Biochemist: How does this 94-residue minibinder sit on its target, a DUF1036 domain-containing protein from Alphaproteobacteria?

Target: MLGAALLSMLSPGKAHAEFTVCNQTLDVVNLAVGQKVDNADQTDGWWTIGGNQCVNVIREELTNRYIYLYATDVFGHAILNGSTEMCIDRRRFSIRGIEECWQRGHIAARFVEVDTLEQVRWTYFLTGNSP

Starting design: QQDLEDEADEELSRKIDDFIDSLEEKNGSDDFDEDDIDAALDFVEEQGYDIDDREEVKEFMKLLRESAKLKGKSSWEYLKAALKNSGRFTPKNQ

Predicted structure:
Amino acid sequence: MLGAALLSMLSPGKAHAEFTVCNQTLDVVNLAVGQKVDNADQTDGWWTIGGNQCVNVIREELTNRYIYLYATDVFGHAILNGSTEMCIDRRRFSIRGIEECWQRGHIAARFVEVDTLEQVRWTYFLTGNSP
Amino acid sequence: QQDLEDEADEELSRKIDDFIDSLEEKNGSDDFDEDDIDAALDFVEEQGYDIDDREEVKEFMKLLRESAKLKGKSSWEYLKAALKNSGRFTPKNQ
Repeated sequence: MLGAALLSMLSPGKAHAEFTVCNQTLDVVNLAVGQKVDNADQTDGWWTIGGNQCVNVIREELTNRYIYLYATDVFGHAILNGSTEMCIDRRRFSIRGIEECWQRGHIAARFVEVDTLEQVRWTYFLTGNSP
Repeated sequence: QQDLEDEADEELSRKIDDFIDSLEEKNGSDDFDEDDIDAALDFVEEQGYDIDDREEVKEFMKLLRESAKLKGKSSWEYLKAALKNSGRFTPKNQ
């Protein structure tokens, strides 16, 4: 029934909100992301982004105004100048909380705060001056 | 204590260095090829890790090779660095 297909097109299509990070450098970068989940800070890593490529790191509608980013080159050197301390690990991770990173066996790293201005979709561009 | 994690990380890093050095010596080439990438990723799996999206990781390794050439650096050293610092690896144990 073609009418059922038309009704599906008339349904409110929810655009999937997303947070996208685009690497505008020639280098490969590794990315960690911090956000609030259920009223607690959580960090997740890693996404690997090739030169001139983008990755979607949050594929759901953005509900946080502030998203936190930490990025390194392939040698582990930080390439963003952040000031917010959060937790990471060397290998793939999902860490709840940002307190006492060392006591919990994690590494403290300085994340950049990204203000999404309450947008439901955001694109961040890595321009990559290595410190 | 963090010392135990640091010692394990150093041991893995040394194993990666030794393995990649052996690949470089065997091939005698200034550049790694796809067979070298596969061998490196198989080595990581042998160390107890699953690789998240193996084909994507292989494409990323090829981009690293090109980046090393543009910078006049050893592509083998970039491969070592990538294996040591890749966040795409998940320990098989829970």

Structural biologist: Everything I say about structures and binding comes from computation, not measurement. Binder helices 3 and 4 supply the nonpolar contacts: F60 lies against target T48, L64 against target V28 and V74, and Y78 and A81 against target V74 and F75. Binder S67 and K71 make polar contacts with target D27, while several other residues meet the target's arginine loop, R90 to R92. This design is our template until a variant outranks it.

Biochemist: What happens with D9S, where the binder's helix 1 aspartate rests against target R90?

Structural biologist: Predicted affinity is lower, and the variant cannot be placed reliably on the target. Losing a negative charge beside the arginines may be the reason.

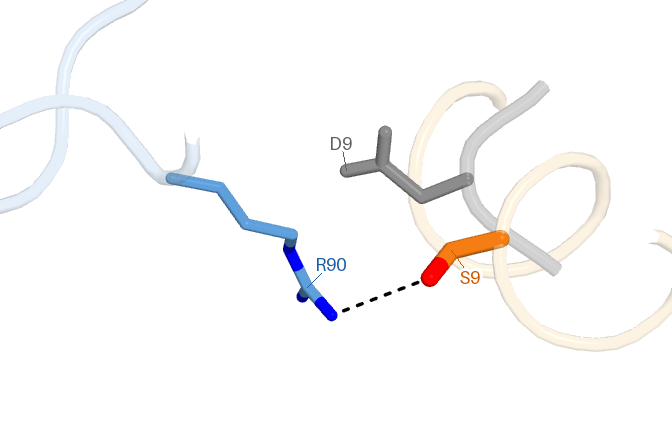
D9S beside target R90, with the old side chain gray, the new one orange and target residues blue. Each close-up shows one of several predicted models, with close polar atoms joined by dashes; the text goes by what most predictions agree on, which may be fewer bonds.

Biochemist: And D9L+G87R? Besides changing that aspartate, it replaces a loop glycine that grazes target W46 and R92.

Structural biologist: It ranks worse, with no dependable binding mode. Removing an acid and adding a positive charge near target arginines could both be unfavorable, but their effects cannot be separated.

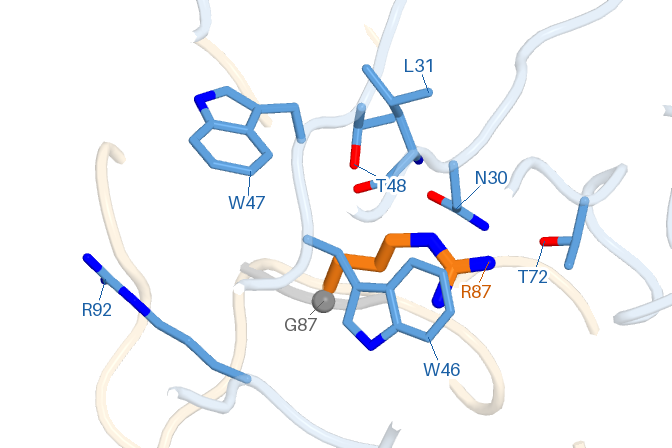
G87R, with the variant laid onto the earlier design's pose, near target residues including W46, T48 and R92.

Biochemist: Binder E5, in helix 1, just brushes target G105. What does E5Q do?

Structural biologist: The ranking is essentially unchanged, so the template stays. Q5 has no lasting target contact. Contacts appear elsewhere, including a hydrogen bond from binder S67 to the backbone of target L26, but bring no net predicted benefit.

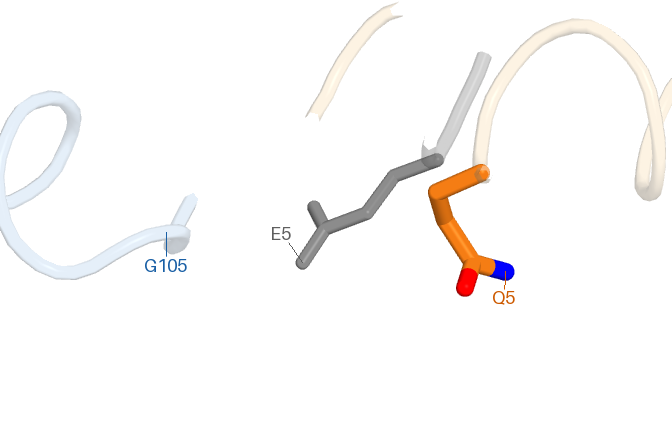
E5Q and target G105.

Biochemist: What about T90E? That binder threonine, in strand 2, hydrogen-bonds to target R92.

Structural biologist: It is predicted to diminish binding, and the complex becomes uncertain. Glutamate looks like a natural partner for arginine, but the shorter, branched threonine may suit both the strand and the hydrogen-bond geometry better.

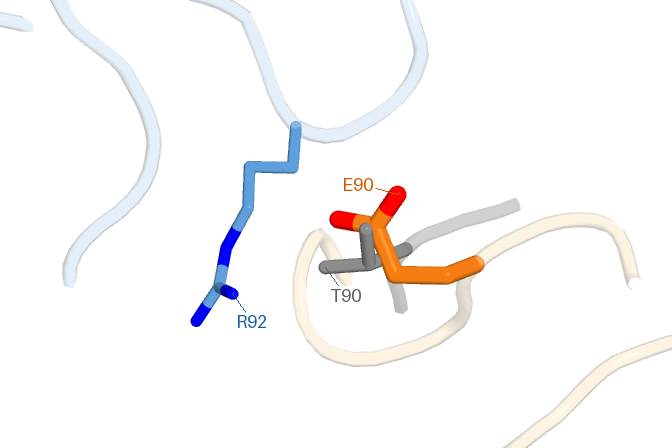
T90E and target R92.

Biochemist: F60Y adds a hydroxyl to the helix 3 ring lying against target T48. How does it fare?

Structural biologist: It ranks better and becomes the template. The binder shifts, and Y60 touches target V28 as well as T48 while hydrogen-bonding to target N30. Binder S67 trades its bond to target D27 for one to the L26 backbone, and binder Y49 gains a bond to target R91 as binder K84 loses one. Tyrosine probably suits this spot because its ring covers nonpolar surface while its hydroxyl finds a polar partner.

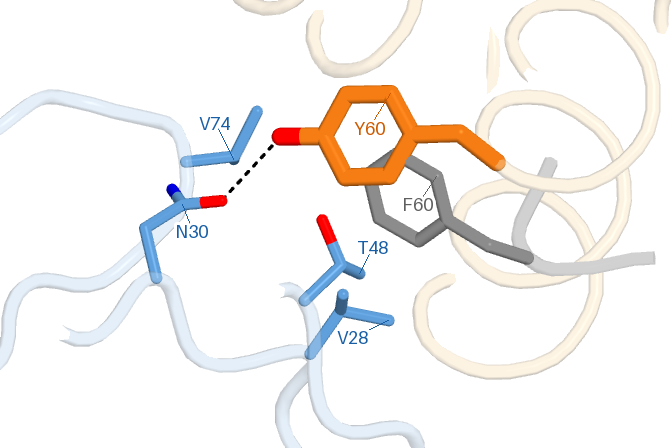
F60Y among target V28, N30, T48 and V74.

Biochemist: E56V+L70F changes two helix 3 residues that lightly touch target R92 and L26, respectively. What is the result?

Structural biologist: Predicted affinity is far lower, and no reliable pose emerges. The lost acid near R92 could matter, as could crowding of L26 by the new ring, but neither substitution is isolated.

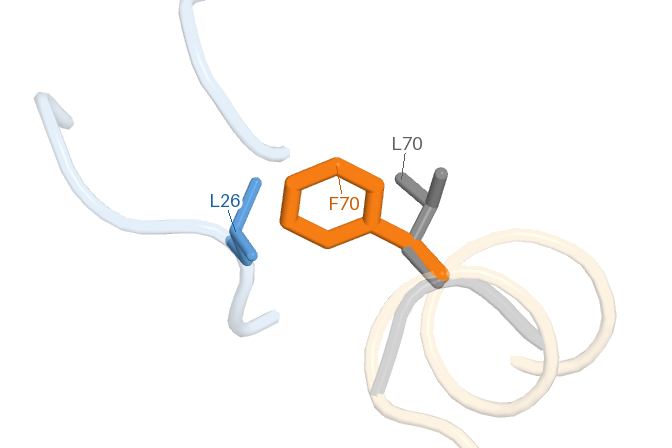
L70F near target L26, with the variant laid onto the earlier design's pose.

Biochemist: Binder S13, in helix 1, has no consistent target contact. What comes of S13D?

Structural biologist: The variant ranks worse. D13 forms a salt bridge with target R90, but the hydrogen bonds from binder Y60 to target N30, binder R88 to target T48 and binder Y49 to target R91 disappear. The new attraction may pull the binder away from more useful interactions.

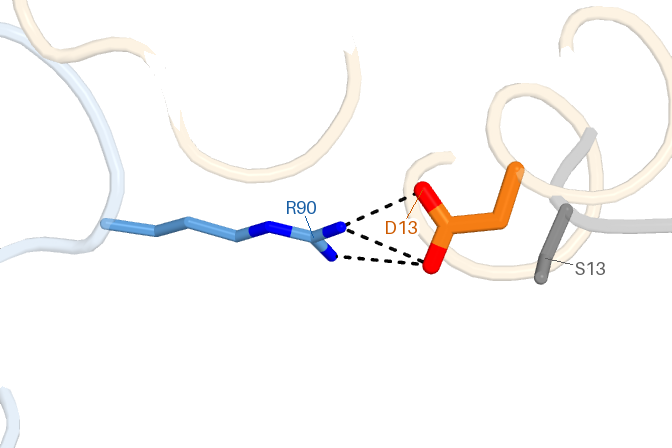
S13D and target R90.

Biochemist: How about D9T+S67D? Binder D9 now skims target R90 and R91, and S67 in helix 3 bonds to the backbone of target L26.

Structural biologist: Together they are predicted to diminish binding sharply, leaving the placement unresolved. Aspartate at 67 would sit near the like charge of target D27 and cannot donate a hydrogen bond as serine does. That is a plausible cost, though D9T may contribute too.

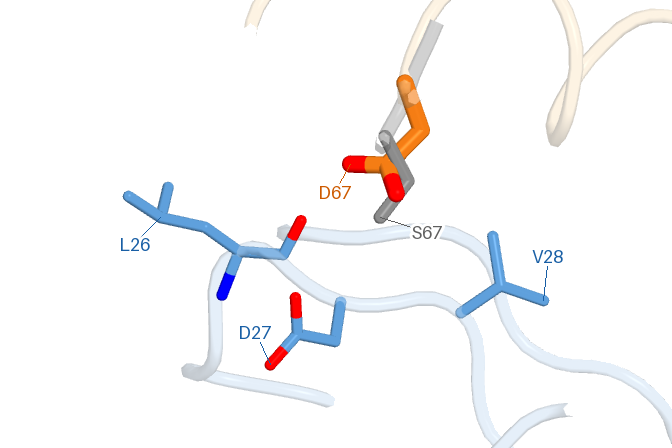
S67D beside target L26, D27 and V28.

Biochemist: E77K reverses a charge in helix 4, where the glutamate only just reaches target F75. What follows?

Structural biologist: Predicted affinity is higher, so E77K joins F60Y in the template. K77 lies against F75, and binder K71 moves its packing from target D27 to L26, although hydrogen bonds to target R91 and R92 are lost. Lysine's long hydrocarbon stem probably makes a better neighbor for an aromatic ring than a carboxylate does.

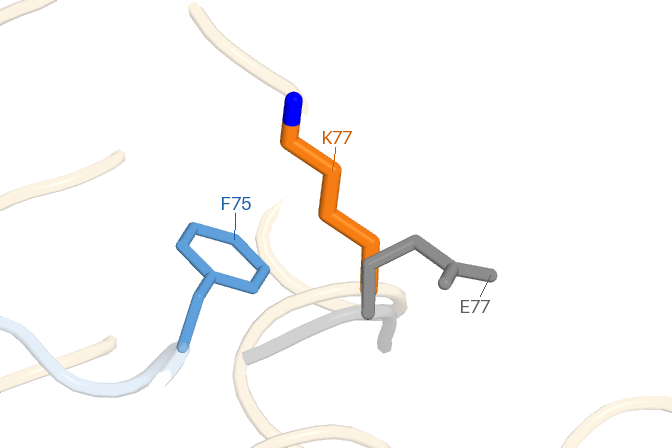
E77K and target F75.

Biochemist: And I20V+S86G? Neither binder residue, in helix 1 or in the loop after helix 4, keeps contact with the target.

Structural biologist: The pair is predicted to boost binding, and both are carried forward. V20 stays off the target and G86 merely grazes target R91, so contacts do not explain the gain. Internal packing or loop flexibility might, but neither substitution can take the credit alone.

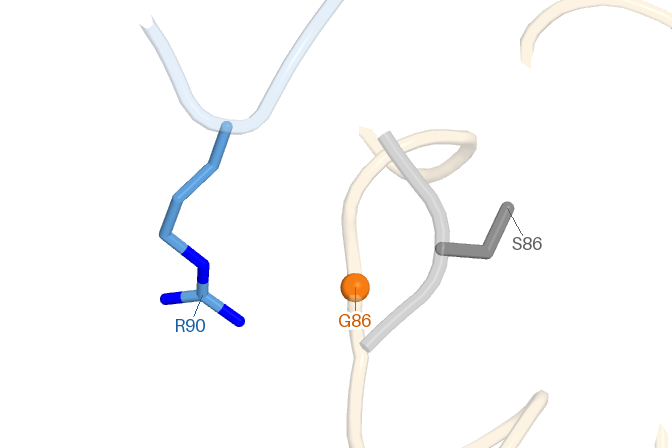
S86G and target R90.

Biochemist: What does L64V do to the helix 3 leucine that nestles against target V28 and V74?

Structural biologist: It ranks far worse. V64 still touches both, but binder L63 loses target V28, and binder L70 and K71 lose their packing against target L26. New salt bridges to target R91 and R92 do not compensate. Valine is shorter and less comfortable in a helix, so it may disturb how the whole helix sits.

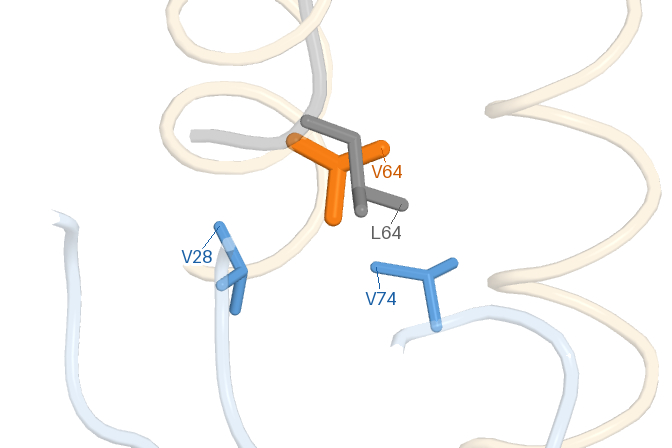
L64V with target V28 and V74.

Biochemist: In this template, binder D9 has no persistent target contact. What about D9E?

Structural biologist: Predicted affinity is lower, even though E9 forms a salt bridge with target R90. The contacts leave that unexplained. Since serine and glutamate both rank below aspartate, charge alone seems insufficient here, and side-chain shape may matter too.

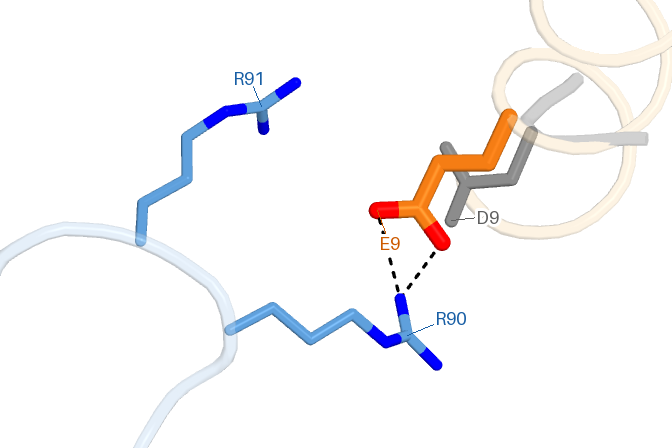
D9E near target R90 and R91, with the old binder laid onto the new pose.

Biochemist: I16V trims a helix 1 residue with no regular partner on the target. Does it matter?

Structural biologist: It ranks about level with the template and is not kept. V16 also stays clear of the target, and the binder apparently tolerates the missing methyl group.

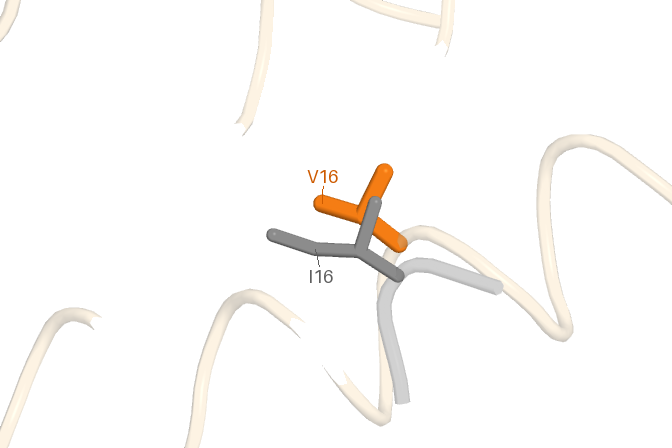
I16V, with no target residue close enough to be drawn.

Biochemist: Binder D52 sits in a loop, in slight contact with target R91. How does D52E compare?

Structural biologist: It ranks worse. E52 makes a similarly marginal contact with target R92 instead. The charge is the same, and so small a change in contacts offers no clear explanation.

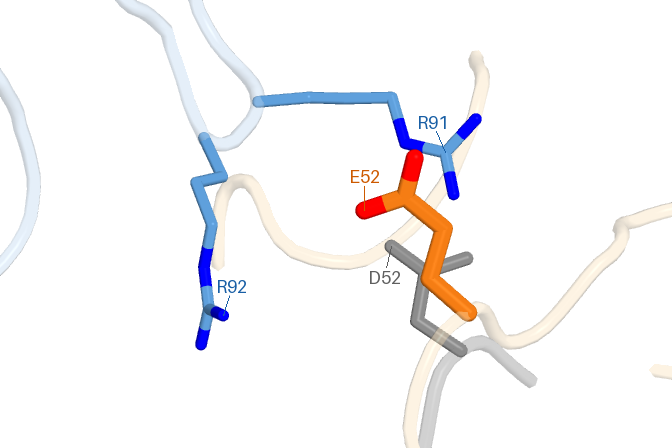
D52E with target R91 and R92.

Biochemist: And F89W, enlarging a strand 2 ring that brushes target R91?

Structural biologist: That is predicted to diminish binding. W89 still only brushes R91, while binder L70 comes away from target L26. The larger ring may nudge the binder without adding useful contact of its own.

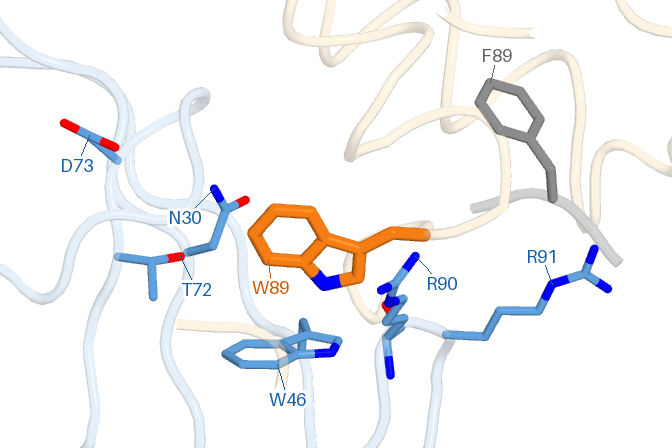
F89W near target residues including W46, R90 and R91, with the old binder laid onto the new pose.

Biochemist: What about L64V+R88L? Binder L64 touches target V28 and V74, and binder loop residue R88 hydrogen-bonds to target N30 and T48.

Structural biologist: Predicted affinity is much lower. V64 keeps only V28, and binder L63 and K71 lose packing contacts. L88 rests on T48 and bonds through its backbone to target R92, but the arginine's hydrogen bonds are gone. Extra contacts with the arginine loop again fail to compensate. Because L64V alone already ranks far worse, the cost of R88L is unclear.

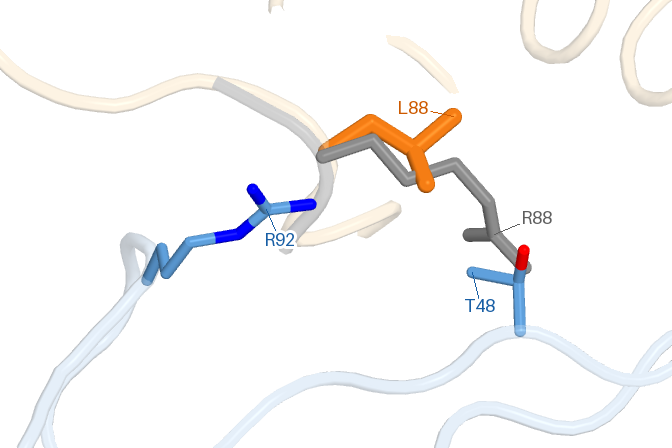
R88L near target T48 and R92, with the old binder laid onto the new pose.

Biochemist: Binder A81, in helix 4, sits against target V74 and F75. What happens with A81L?

Structural biologist: It ranks far worse, with no trustworthy arrangement of the complex. Alanine probably fills the available space already, so leucine would push the helix off the target.

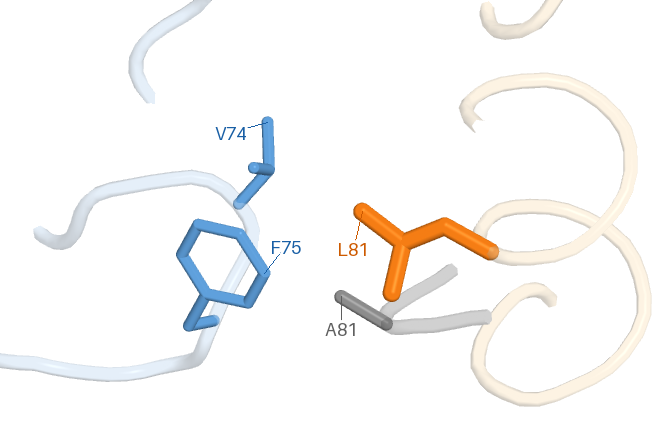
A81L with target V74 and F75.

Biochemist: Which design comes out best overall?

Structural biologist: The one carrying I20V+F60Y+E77K+S86G. It ranks far better than the start, and its interface is predicted with confidence.

Final design: QQDLEDEADEELSRKIDDFVDSLEEKNGSDDFDEDDIDAALDFVEEQGYDIDDREEVKEYMKLLRESAKLKGKSSWKYLKAALKNGGRFTPKNQ

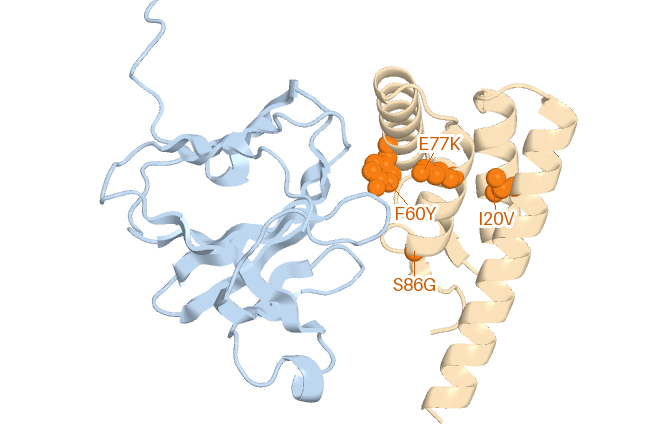
The whole final complex, with the target pale blue, the binder pale orange and side chains that differ from the start as orange spheres.

Biochemist: So what does this target want from a binder?

Structural biologist: The predictions favor close packing over target L26, V28, V74 and F75. On binder helix 3, that means leucine at 64, supported by L63, L70 and the stem of K71. On helix 4, it means a small alanine at 81, the aromatic Y78, and lysine rather than glutamate at 77.

Around that patch, they favor well-placed polar groups. Binder Y60 combines packing with a hydrogen bond to target N30, and binder R88 bonds to target N30 and T48. Binder S67 and N85 bond to the target backbone at L26 and V74, respectively, and binder K71 pairs with target D27.

They disfavor shortening binder L64 to valine or enlarging A81 to leucine and, less certainly, an acid at 67 or a ring at 70. They also give no reward for chasing target R90 to R92 with added or longer acidic side chains: even when a new salt bridge forms there, predicted affinity is lower.